Side-chain replacements in a nanobody designed against a DUF2249 protein

The starting design is a 124-residue nanobody that sits against a helical face and the N-terminal strand of its target, a DUF2249 domain-containing protein from an Alphaproteobacteria bacterium. All structures and effects on binding described here come from computation, not experiment.

Target sequence: MTIEAQISTGEDGRPRINTIGMEPPGPFVAIMGWIEANPDATEVIVSLERDPVYLFPELNEIDWDWDYLNEAPGNIELHLKRLSA

Starting nanobody: QVQLVESGGGLVQAGDSLRVSCAGSGFTFSFYFMGWFRQAPGKEREFVASIYKTGTAFYADSVRGRFTISRDNAESMMYLQMNSLKPEDTAVYYCAAPEIKPGVTVLTVTYDYWGQGTQVTVSS

Folding the sequences together gives this model.
Amino acid sequence: MTIEAQISTGEDGRPRINTIGMEPPGPFVAIMGWIEANPDATEVIVSLERDPVYLFPELNEIDWDWDYLNEAPGNIELHLKRLSA
Amino acid sequence: QVQLVESGGGLVQAGDSLRVSCAGSGFTFSFYFMGWFRQAPGKEREFVASIYKTGTAFYADSVRGRFTISRDNAESMMYLQMNSLKPEDTAVYYCAAPEIKPGVTVLTVTYDYWGQGTQVTVSS
Repeated sequence: MTIEAQISTGEDGRPRINTIGMEPPGPFVAIMGWIEANPDATEVIVSLERDPVYLFPELNEIDWDWDYLNEAPGNIELHLKRLSA
Repeated sequence: QVQLVESGGGLVQAGDSLRVSCAGSGFTFSFYFMGWFRQAPGKEREFVASIYKTGTAFYADSVRGRFTISRDNAESMMYLQMNSLKPEDTAVYYCAAPEIKPGVTVLTVTYDYWGQGTQVTVSS
């Protein structure tokens, strides 16, 4: 089994992860995997089909926060941000 | 070097419980995700359950409510508690661990590390 998430840089210079089309736990794996693989990153925009309620406790554990940029069903966008110490 | 070894399979009757275990060695037990997969004769390998390093778990619909995945990072172990077993749960059960392959335009997560499997047989 292989999970592939498309990575891009938006016009605002921010990294973006597209997980639309993935079945659970694919989006969770891709987002948490990206954060682990990019230890210097401080933010990322993620696109998802479903509200990722399982993600939020894990983000809290590693001191990341989130804001919704879009809440439309099938096209949710979150701005994930590392909290400053 | 990563090694995964399953144990605890056997023959049980429908309705019974069984716990299978996965022992890891090398650097694998800090892995973000680990998972259980199964393969019945003549079928493709299918996802059963996965668990993130903090304990967050995901399950296939066919096992939700009956199976529980857990891990003990200090002992380098992952477990699958299988309750209310059915004949259709008969399969070789594999533990697996992924490798994250970050790239510029694609992040890839592939389950590259597999055990040899443990047989679970559920008789009616």

Residues are numbered sequentially along each chain, not by an antibody convention. The binder's CDR3 loop runs beside the target strand, with Thr105, Leu107, Val109 and Tyr111 making backbone hydrogen bonds to target Ile7, Ala5, Ile3 and Met1, respectively. Binder Phe33 in CDR1 and Tyr52 and Phe58 in CDR2 gather around target Phe28. Beside this hydrophobic patch, binder Lys53 forms a salt bridge with target Glu36, while binder Thr54 and Thr56 hydrogen-bond to target Glu58. Each variant is made from, and compared with, the best design so far, called the incumbent. All replacements are in the binder.

The first variant is Tyr32→Asn + Val104→Pro. Tyr32 in CDR1 only grazes target Glu36, as Val104 in CDR3 does target Ile7. Predicted affinity rises sharply, and the variant becomes the incumbent. Asn32 lies against target Glu36 and hydrogen-bonds to it, Pro104 remains peripheral, and binder Leu107 gains contact with target Ala30. The short amide may suit the carboxylate, and proline may stiffen the loop just before the paired strand, but their contributions cannot be separated.

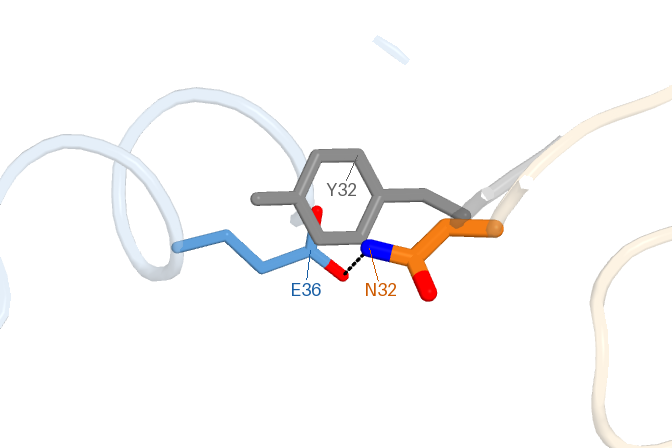
Tyr32→Asn beside target Glu36, with the old side chain in gray, the new one in orange and the target in blue. Each close-up shows one of several predicted models, with close polar atoms joined by dashes; the text counts only contacts that most of the models share.

Thr54→Ser + Phe58→Asn alters CDR2, where Thr54 hydrogen-bonds to target Glu58 and Phe58 rests on target Pro25, Phe28 and Tyr54. The variant is predicted to bind far worse. It cannot be placed reliably on the target, so its contacts are unknown. A small polar amide is plausibly a poor substitute for a phenyl ring among these target rings.

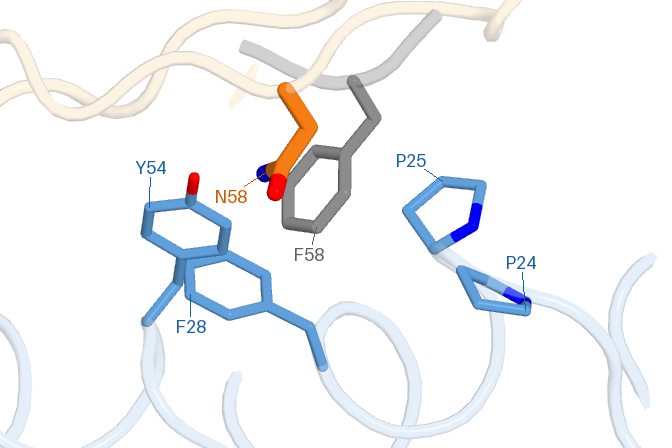
Phe58→Asn with target Pro24, Pro25, Phe28 and Tyr54.

Pro98→Ala + Leu107→Ile changes CDR3. Pro98 has no persistent target contact, whereas the Leu107 side chain meets target Ile7, Ala30 and Trp34. This variant comes out ahead in the prediction, and both replacements are carried forward. Ile107 keeps the backbone bond and contacts target Ala5, Ile7, Gly33 and Trp34. Target Glu36 loses its hydrogen bond to binder Asn32 but gains a salt bridge with binder Lys53. Beta-branched isoleucine favors an extended backbone and may suit the strand pairing, although Ala98 could also contribute through loop shape.

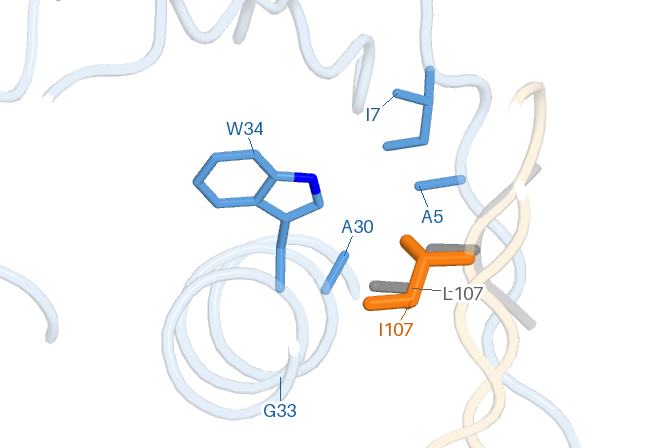
Leu107→Ile among target Ala5, Ile7, Ala30, Gly33 and Trp34.

Thr54→His + Phe58→Leu exchanges the hydroxyl bonded to target Glu58 and the ring lying on target Pro25, Phe28 and Tyr54. The result is a poorer predicted binder. His54 preserves the hydrogen bond and also reaches target Glu61, while Leu58 has the same neighbors as the ring. Leucine may cover this aromatic patch less well, or histidine may fit awkwardly, but the contacts alone do not explain the decline.

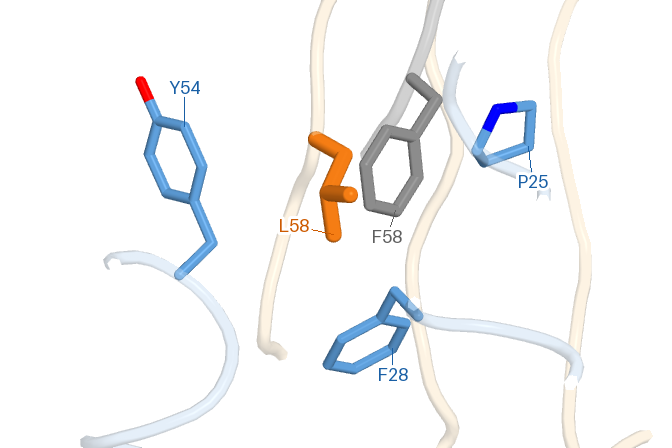
Phe58→Leu against target Pro25, Phe28 and Tyr54.

In Val106→His + Thr108→Asn, both sites lie along the paired CDR3 strand, with Val106 touching target Glu4 and Thr108 skimming target Thr2, Ile3 and Glu4. Predicted affinity is essentially unchanged, and the incumbent stays. His106 contacts target Glu4 and Gln6, and Asn108 contacts target Thr2 and Glu4. Side chains alternate along a strand, so these probably face away from the hydrophobic seam, where added contact is worth little.

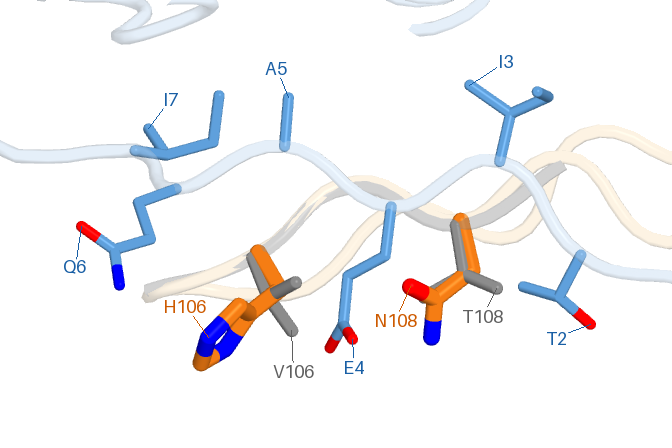
Val106→His + Thr108→Asn along target Thr2 through Ile7.

Phe33→Tyr + Tyr52→Gln involves the aromatic cluster. Phe33 sits on target Phe28 and Val29, and Tyr52 on target Phe28, Met32 and Glu58. Predicted affinity falls steeply. Tyr33 hydrogen-bonds to the backbone of target Val29 and Gly33, but neither new residue holds target Phe28, and binder Thr54 loses target Glu58. The new polar bonds apparently fail to repay the lost packing and the disturbance to CDR2.

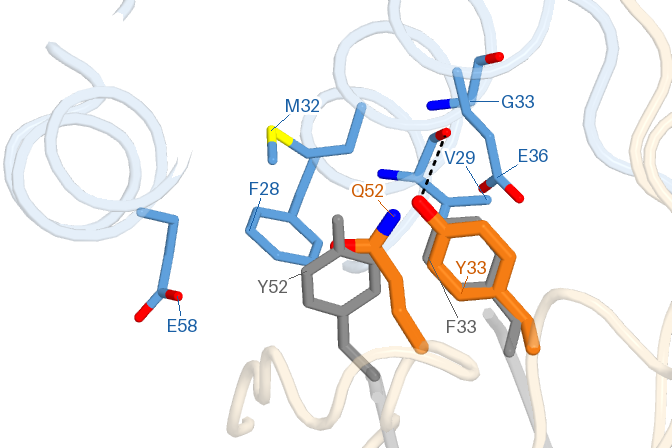
Phe33→Tyr + Tyr52→Gln with target Phe28, Val29, Met32, Gly33, Glu36 and Glu58.

The next variant, Phe33→Trp + Thr105→Leu, enlarges the ring on target Phe28 and Val29 and changes the CDR3 residue whose backbone pairs with target Ile7. It comes out far behind in the prediction. Both positions keep their partners, so the contacts offer no clear cause. The indole may be too bulky, or leucine may support the strand less well than threonine.

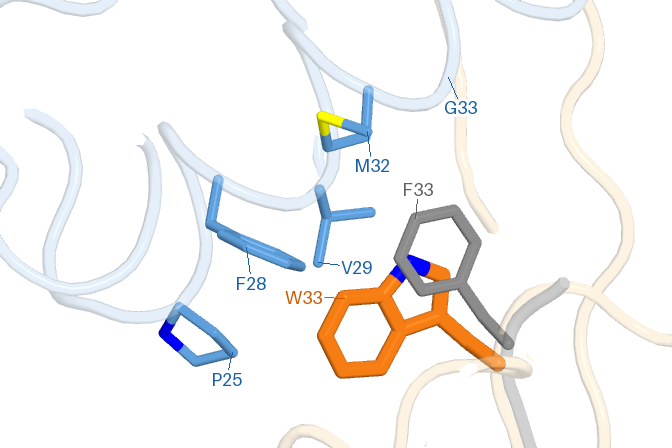
Phe33→Trp near target Pro25, Phe28, Val29, Met32 and Gly33.

Thr105→Ile + Tyr111→Phe removes a hydroxyl from each end of the CDR3 strand, where Thr105 pairs with target Ile7 and Tyr111 now leans on target Met1. The pair is expected to hurt binding greatly. Both interactions survive, leaving the loss unexplained. This variant and the preceding one both make position 105 hydrophobic, which hints at a role for its hydroxyl, though neither isolates that change.

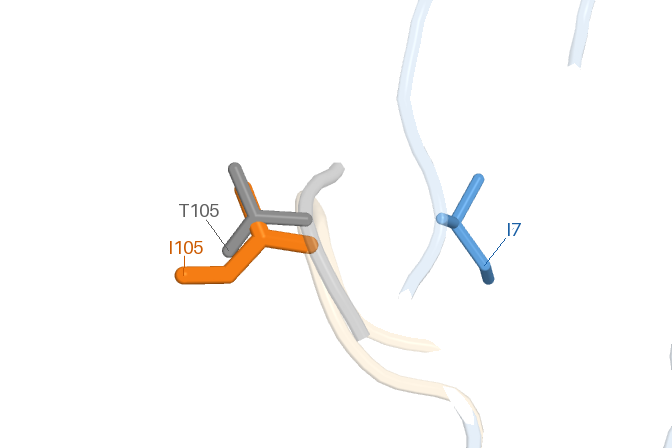
Thr105→Ile beside target Ile7.

Ser50→Leu + Val106→Ser combines a CDR2 site that scarcely reaches target Pro25 with a CDR3 site that touches target Glu4. The variant is predicted to bind far better and becomes the incumbent. Leu50 settles against target Pro25 and Val29, Ser106 only brushes the target strand, and binder Thr110 gains contact with target Thr2. Leucine plausibly fills a gap beside the aromatic cluster, while serine may suit a more exposed position. Neither is tested alone.

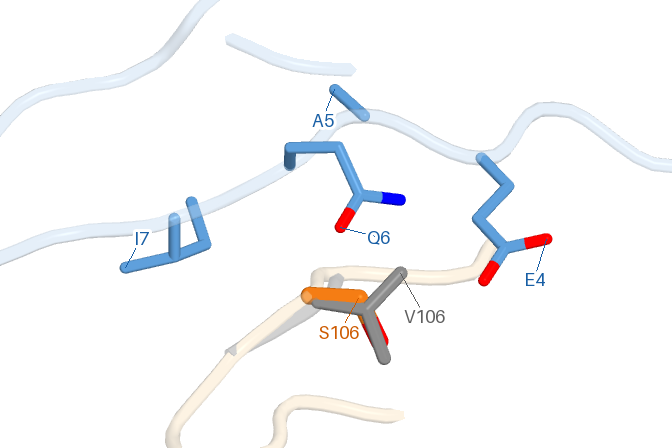
Val106→Ser opposite target Glu4, Ala5, Gln6 and Ile7.

Thr54→Ile + Phe58→Asp again replaces a hydrogen-bond partner of target Glu58 and the ring covering target Pro25, Phe28 and Tyr54. It is a much poorer predicted binder. Ile54 contacts target Ile62 instead of Glu58, and Asp58 retains only target Phe28. Isoleucine's side chain cannot donate a hydrogen bond, and aspartate brings charge to a largely nonpolar patch, so both are likely to be costly.

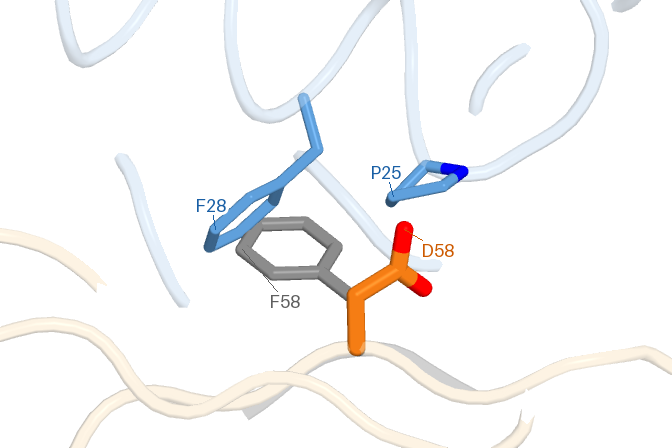
Phe58→Asp near target Pro25 and Phe28, with the old binder superimposed on the new pose.

With Phe33→Asn + Thr108→Ser, the outgoing residues are the ring now touching target Phe28, Val29 and Gly33 and a threonine at the fringe of the target strand. Predicted affinity falls. Asn33 keeps only target Val29, and Ser108 stays marginal, although binder Ser106 and Thr110 gain hydrogen bonds to target Glu4 and Thr2. Reduced hydrophobic coverage at position 33 is the likelier cause. Since the tyrosine and tryptophan variants also trail, size and polarity may both matter there.

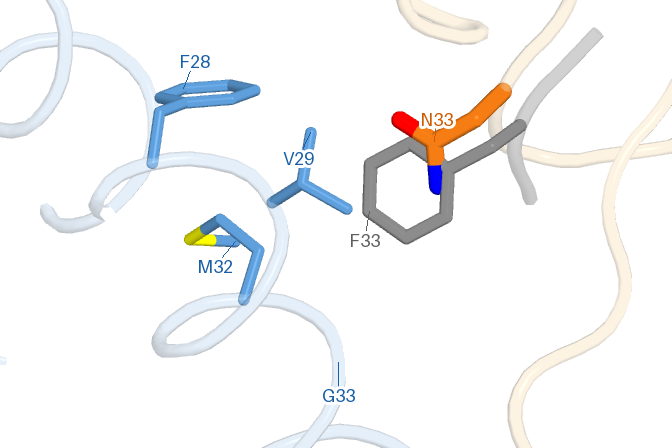
Phe33→Asn facing target Phe28, Val29, Met32 and Gly33.

Tyr52→Leu + Tyr111→Arg replaces one ring that spans target Phe28, Met32 and Glu58 and another that lies on target Met1. The variant is predicted to bind much worse. Leu52 keeps the hydrophobic partners but loses target Glu58, Arg111 finds no lasting partner, and binder Phe33 slips off target Phe28. Tyrosine's length and flat face may be useful at either site.

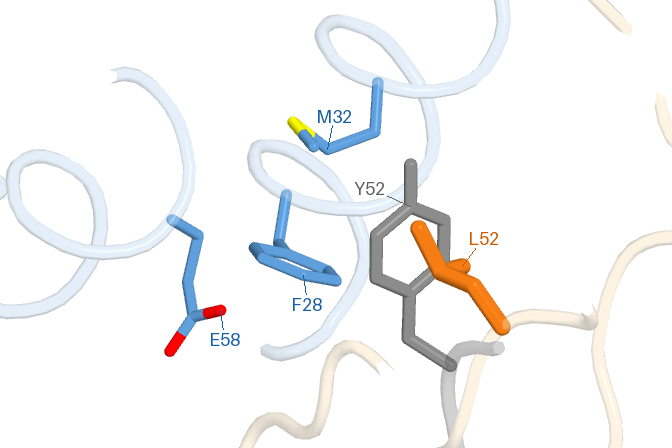
Tyr52→Leu with target Phe28, Met32 and Glu58.

Pro102→Trp + Thr108→Ile adds hydrophobic bulk to CDR3, where Pro102 meets target Ala37 and Thr108 lightly touches the target strand. Predicted affinity falls by a wide margin. Trp102 still contacts only target Ala37, Ile108 rests on target Glu4, and binder Phe47 and Thr110 lose target Met1 and Thr2, respectively. Proline may hold the loop in a useful shape that tryptophan does not maintain.

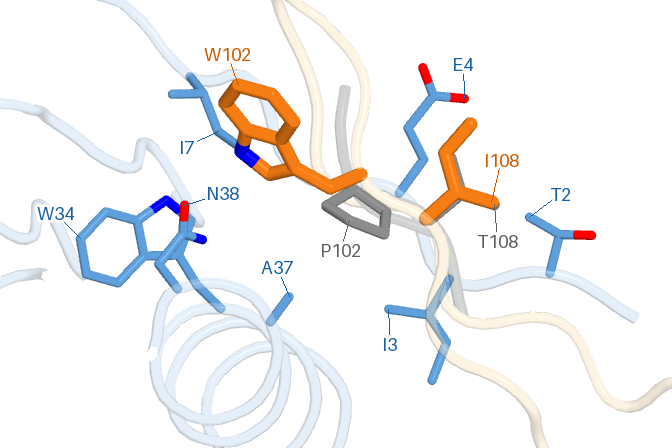
Pro102→Trp + Thr108→Ile with target Thr2, Ile3, Glu4, Ile7, Trp34, Ala37 and Asn38.

Ile107→His + Val109→Gln changes the CDR3 residues paired by backbone with target Ala5 and Ile3. The Ile107 side chain lies against target Ile7, Gly33 and Trp34, and that of Val109 against target Val29. The variant comes out far behind in the prediction, and no dependable bound arrangement emerges. Burying polar groups between the target's strand and helix is probably unfavorable, and losing beta-branching may also weaken the pairing.

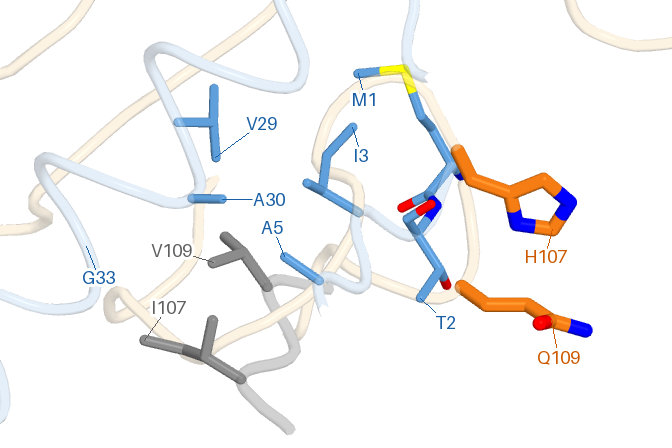
Ile107→His + Val109→Gln overlaid on the earlier design's pose, near target Ile3, Ala5, Val29, Ala30 and Gly33.

Ser106→Thr + Thr108→Leu enlarges CDR3 residues that make only glancing contact along target Thr2 to Ile7. The prediction is about level, so the incumbent is retained. Thr106 remains loosely engaged, and Leu108 contacts target Glu4. This tolerance of a hydrophobic residue at 108 suggests that the Trp102 + Ile108 variant suffers mainly from its change at 102.

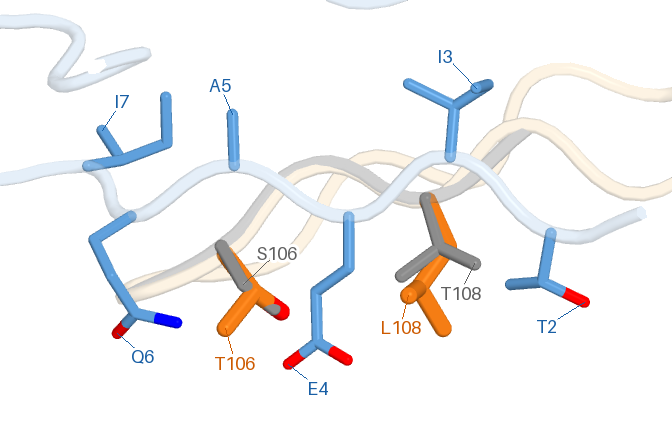
Ser106→Thr + Thr108→Leu beside target Thr2 through Ile7.

Pro102→Ile + Val109→Phe places larger side chains where the binder touches target Ala37 and Val29, respectively. This is a far poorer predicted binder. Ile102 adds target Trp34, and Phe109 keeps its backbone bond while adding packing against target Ile3, but binder Ile107 and Thr110 lose target Gly33 and Thr2. The ring may crowd the seam, and removing proline may again unsettle the loop.

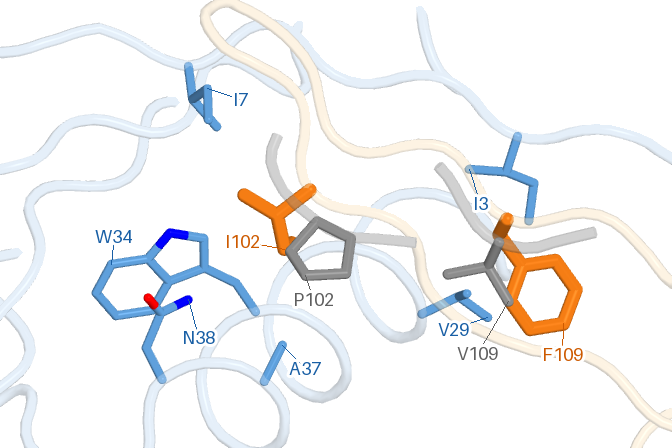
Pro102→Ile + Val109→Phe among target Ile3, Ile7, Val29, Trp34, Ala37 and Asn38.

Ser106→Arg + Thr108→Ser returns to the CDR3 positions that skirt the target strand around Glu4. Predicted affinity hardly moves, and the incumbent stands. Arg106 forms a salt bridge with target Glu4, and Ser108 hydrogen-bonds to the same residue. Competition from water and the cost of ordering arginine probably offset these interactions.

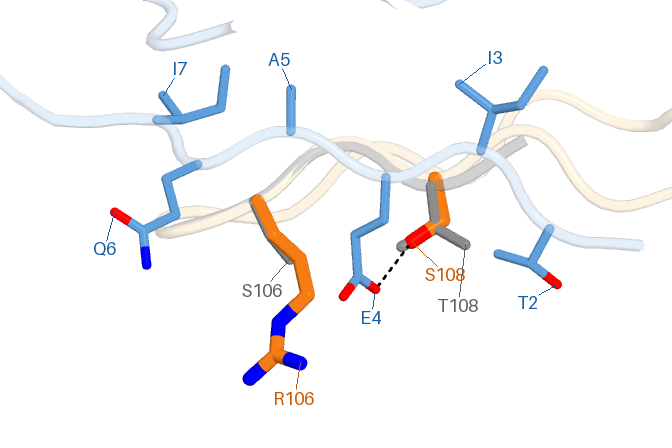
Ser106→Arg + Thr108→Ser across from target Thr2 through Ile7.

The best design overall carries Tyr32→Asn + Ser50→Leu + Pro98→Ala + Val104→Pro + Val106→Ser + Leu107→Ile. It is predicted to bind far better than the starting nanobody, and its interface is modelled with confidence.

Final nanobody: QVQLVESGGGLVQAGDSLRVSCAGSGFTFSFNFMGWFRQAPGKEREFVALIYKTGTAFYADSVRGRFTISRDNAESMMYLQMNSLKPEDTAVYYCAAAEIKPGPTSITVTYDYWGQGTQVTVSS

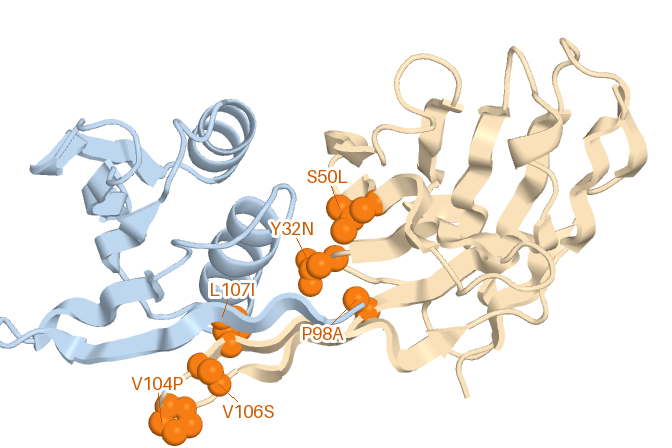
The final complex, with the target in pale blue, the binder in pale orange and side chains that differ from the start as orange spheres.

For this target, the predictions favor a binder that pairs its CDR3 backbone with the N-terminal strand and turns compact, branched hydrophobic residues, Ile107 and Val109, toward the adjacent helix. The target patch around Pro25, Phe28 and Val29 is best covered by binder Phe33, Tyr52 and Phe58, with aliphatic Leu50 alongside. At the acidic rim, the favored arrangement has binder Thr54 and Thr56 donating hydrogen bonds to target Glu58, and binder Asn32 and Lys53 meeting target Glu36. Binder Pro102, Thr105 and Tyr111 appear worth keeping, as do the introduced Ala98 and Pro104, although paired replacements make each individual assignment an inference.

The predictions argue against polar or charged residues on the hydrophobic patch or seam, larger rings at binder positions 33 and 109, and hydrophobic residues at 105. Binder positions 106 and 108 accept varied side chains, but small polar ones suffice, and added contacts there, even a salt bridge, bring no evident gain in predicted affinity.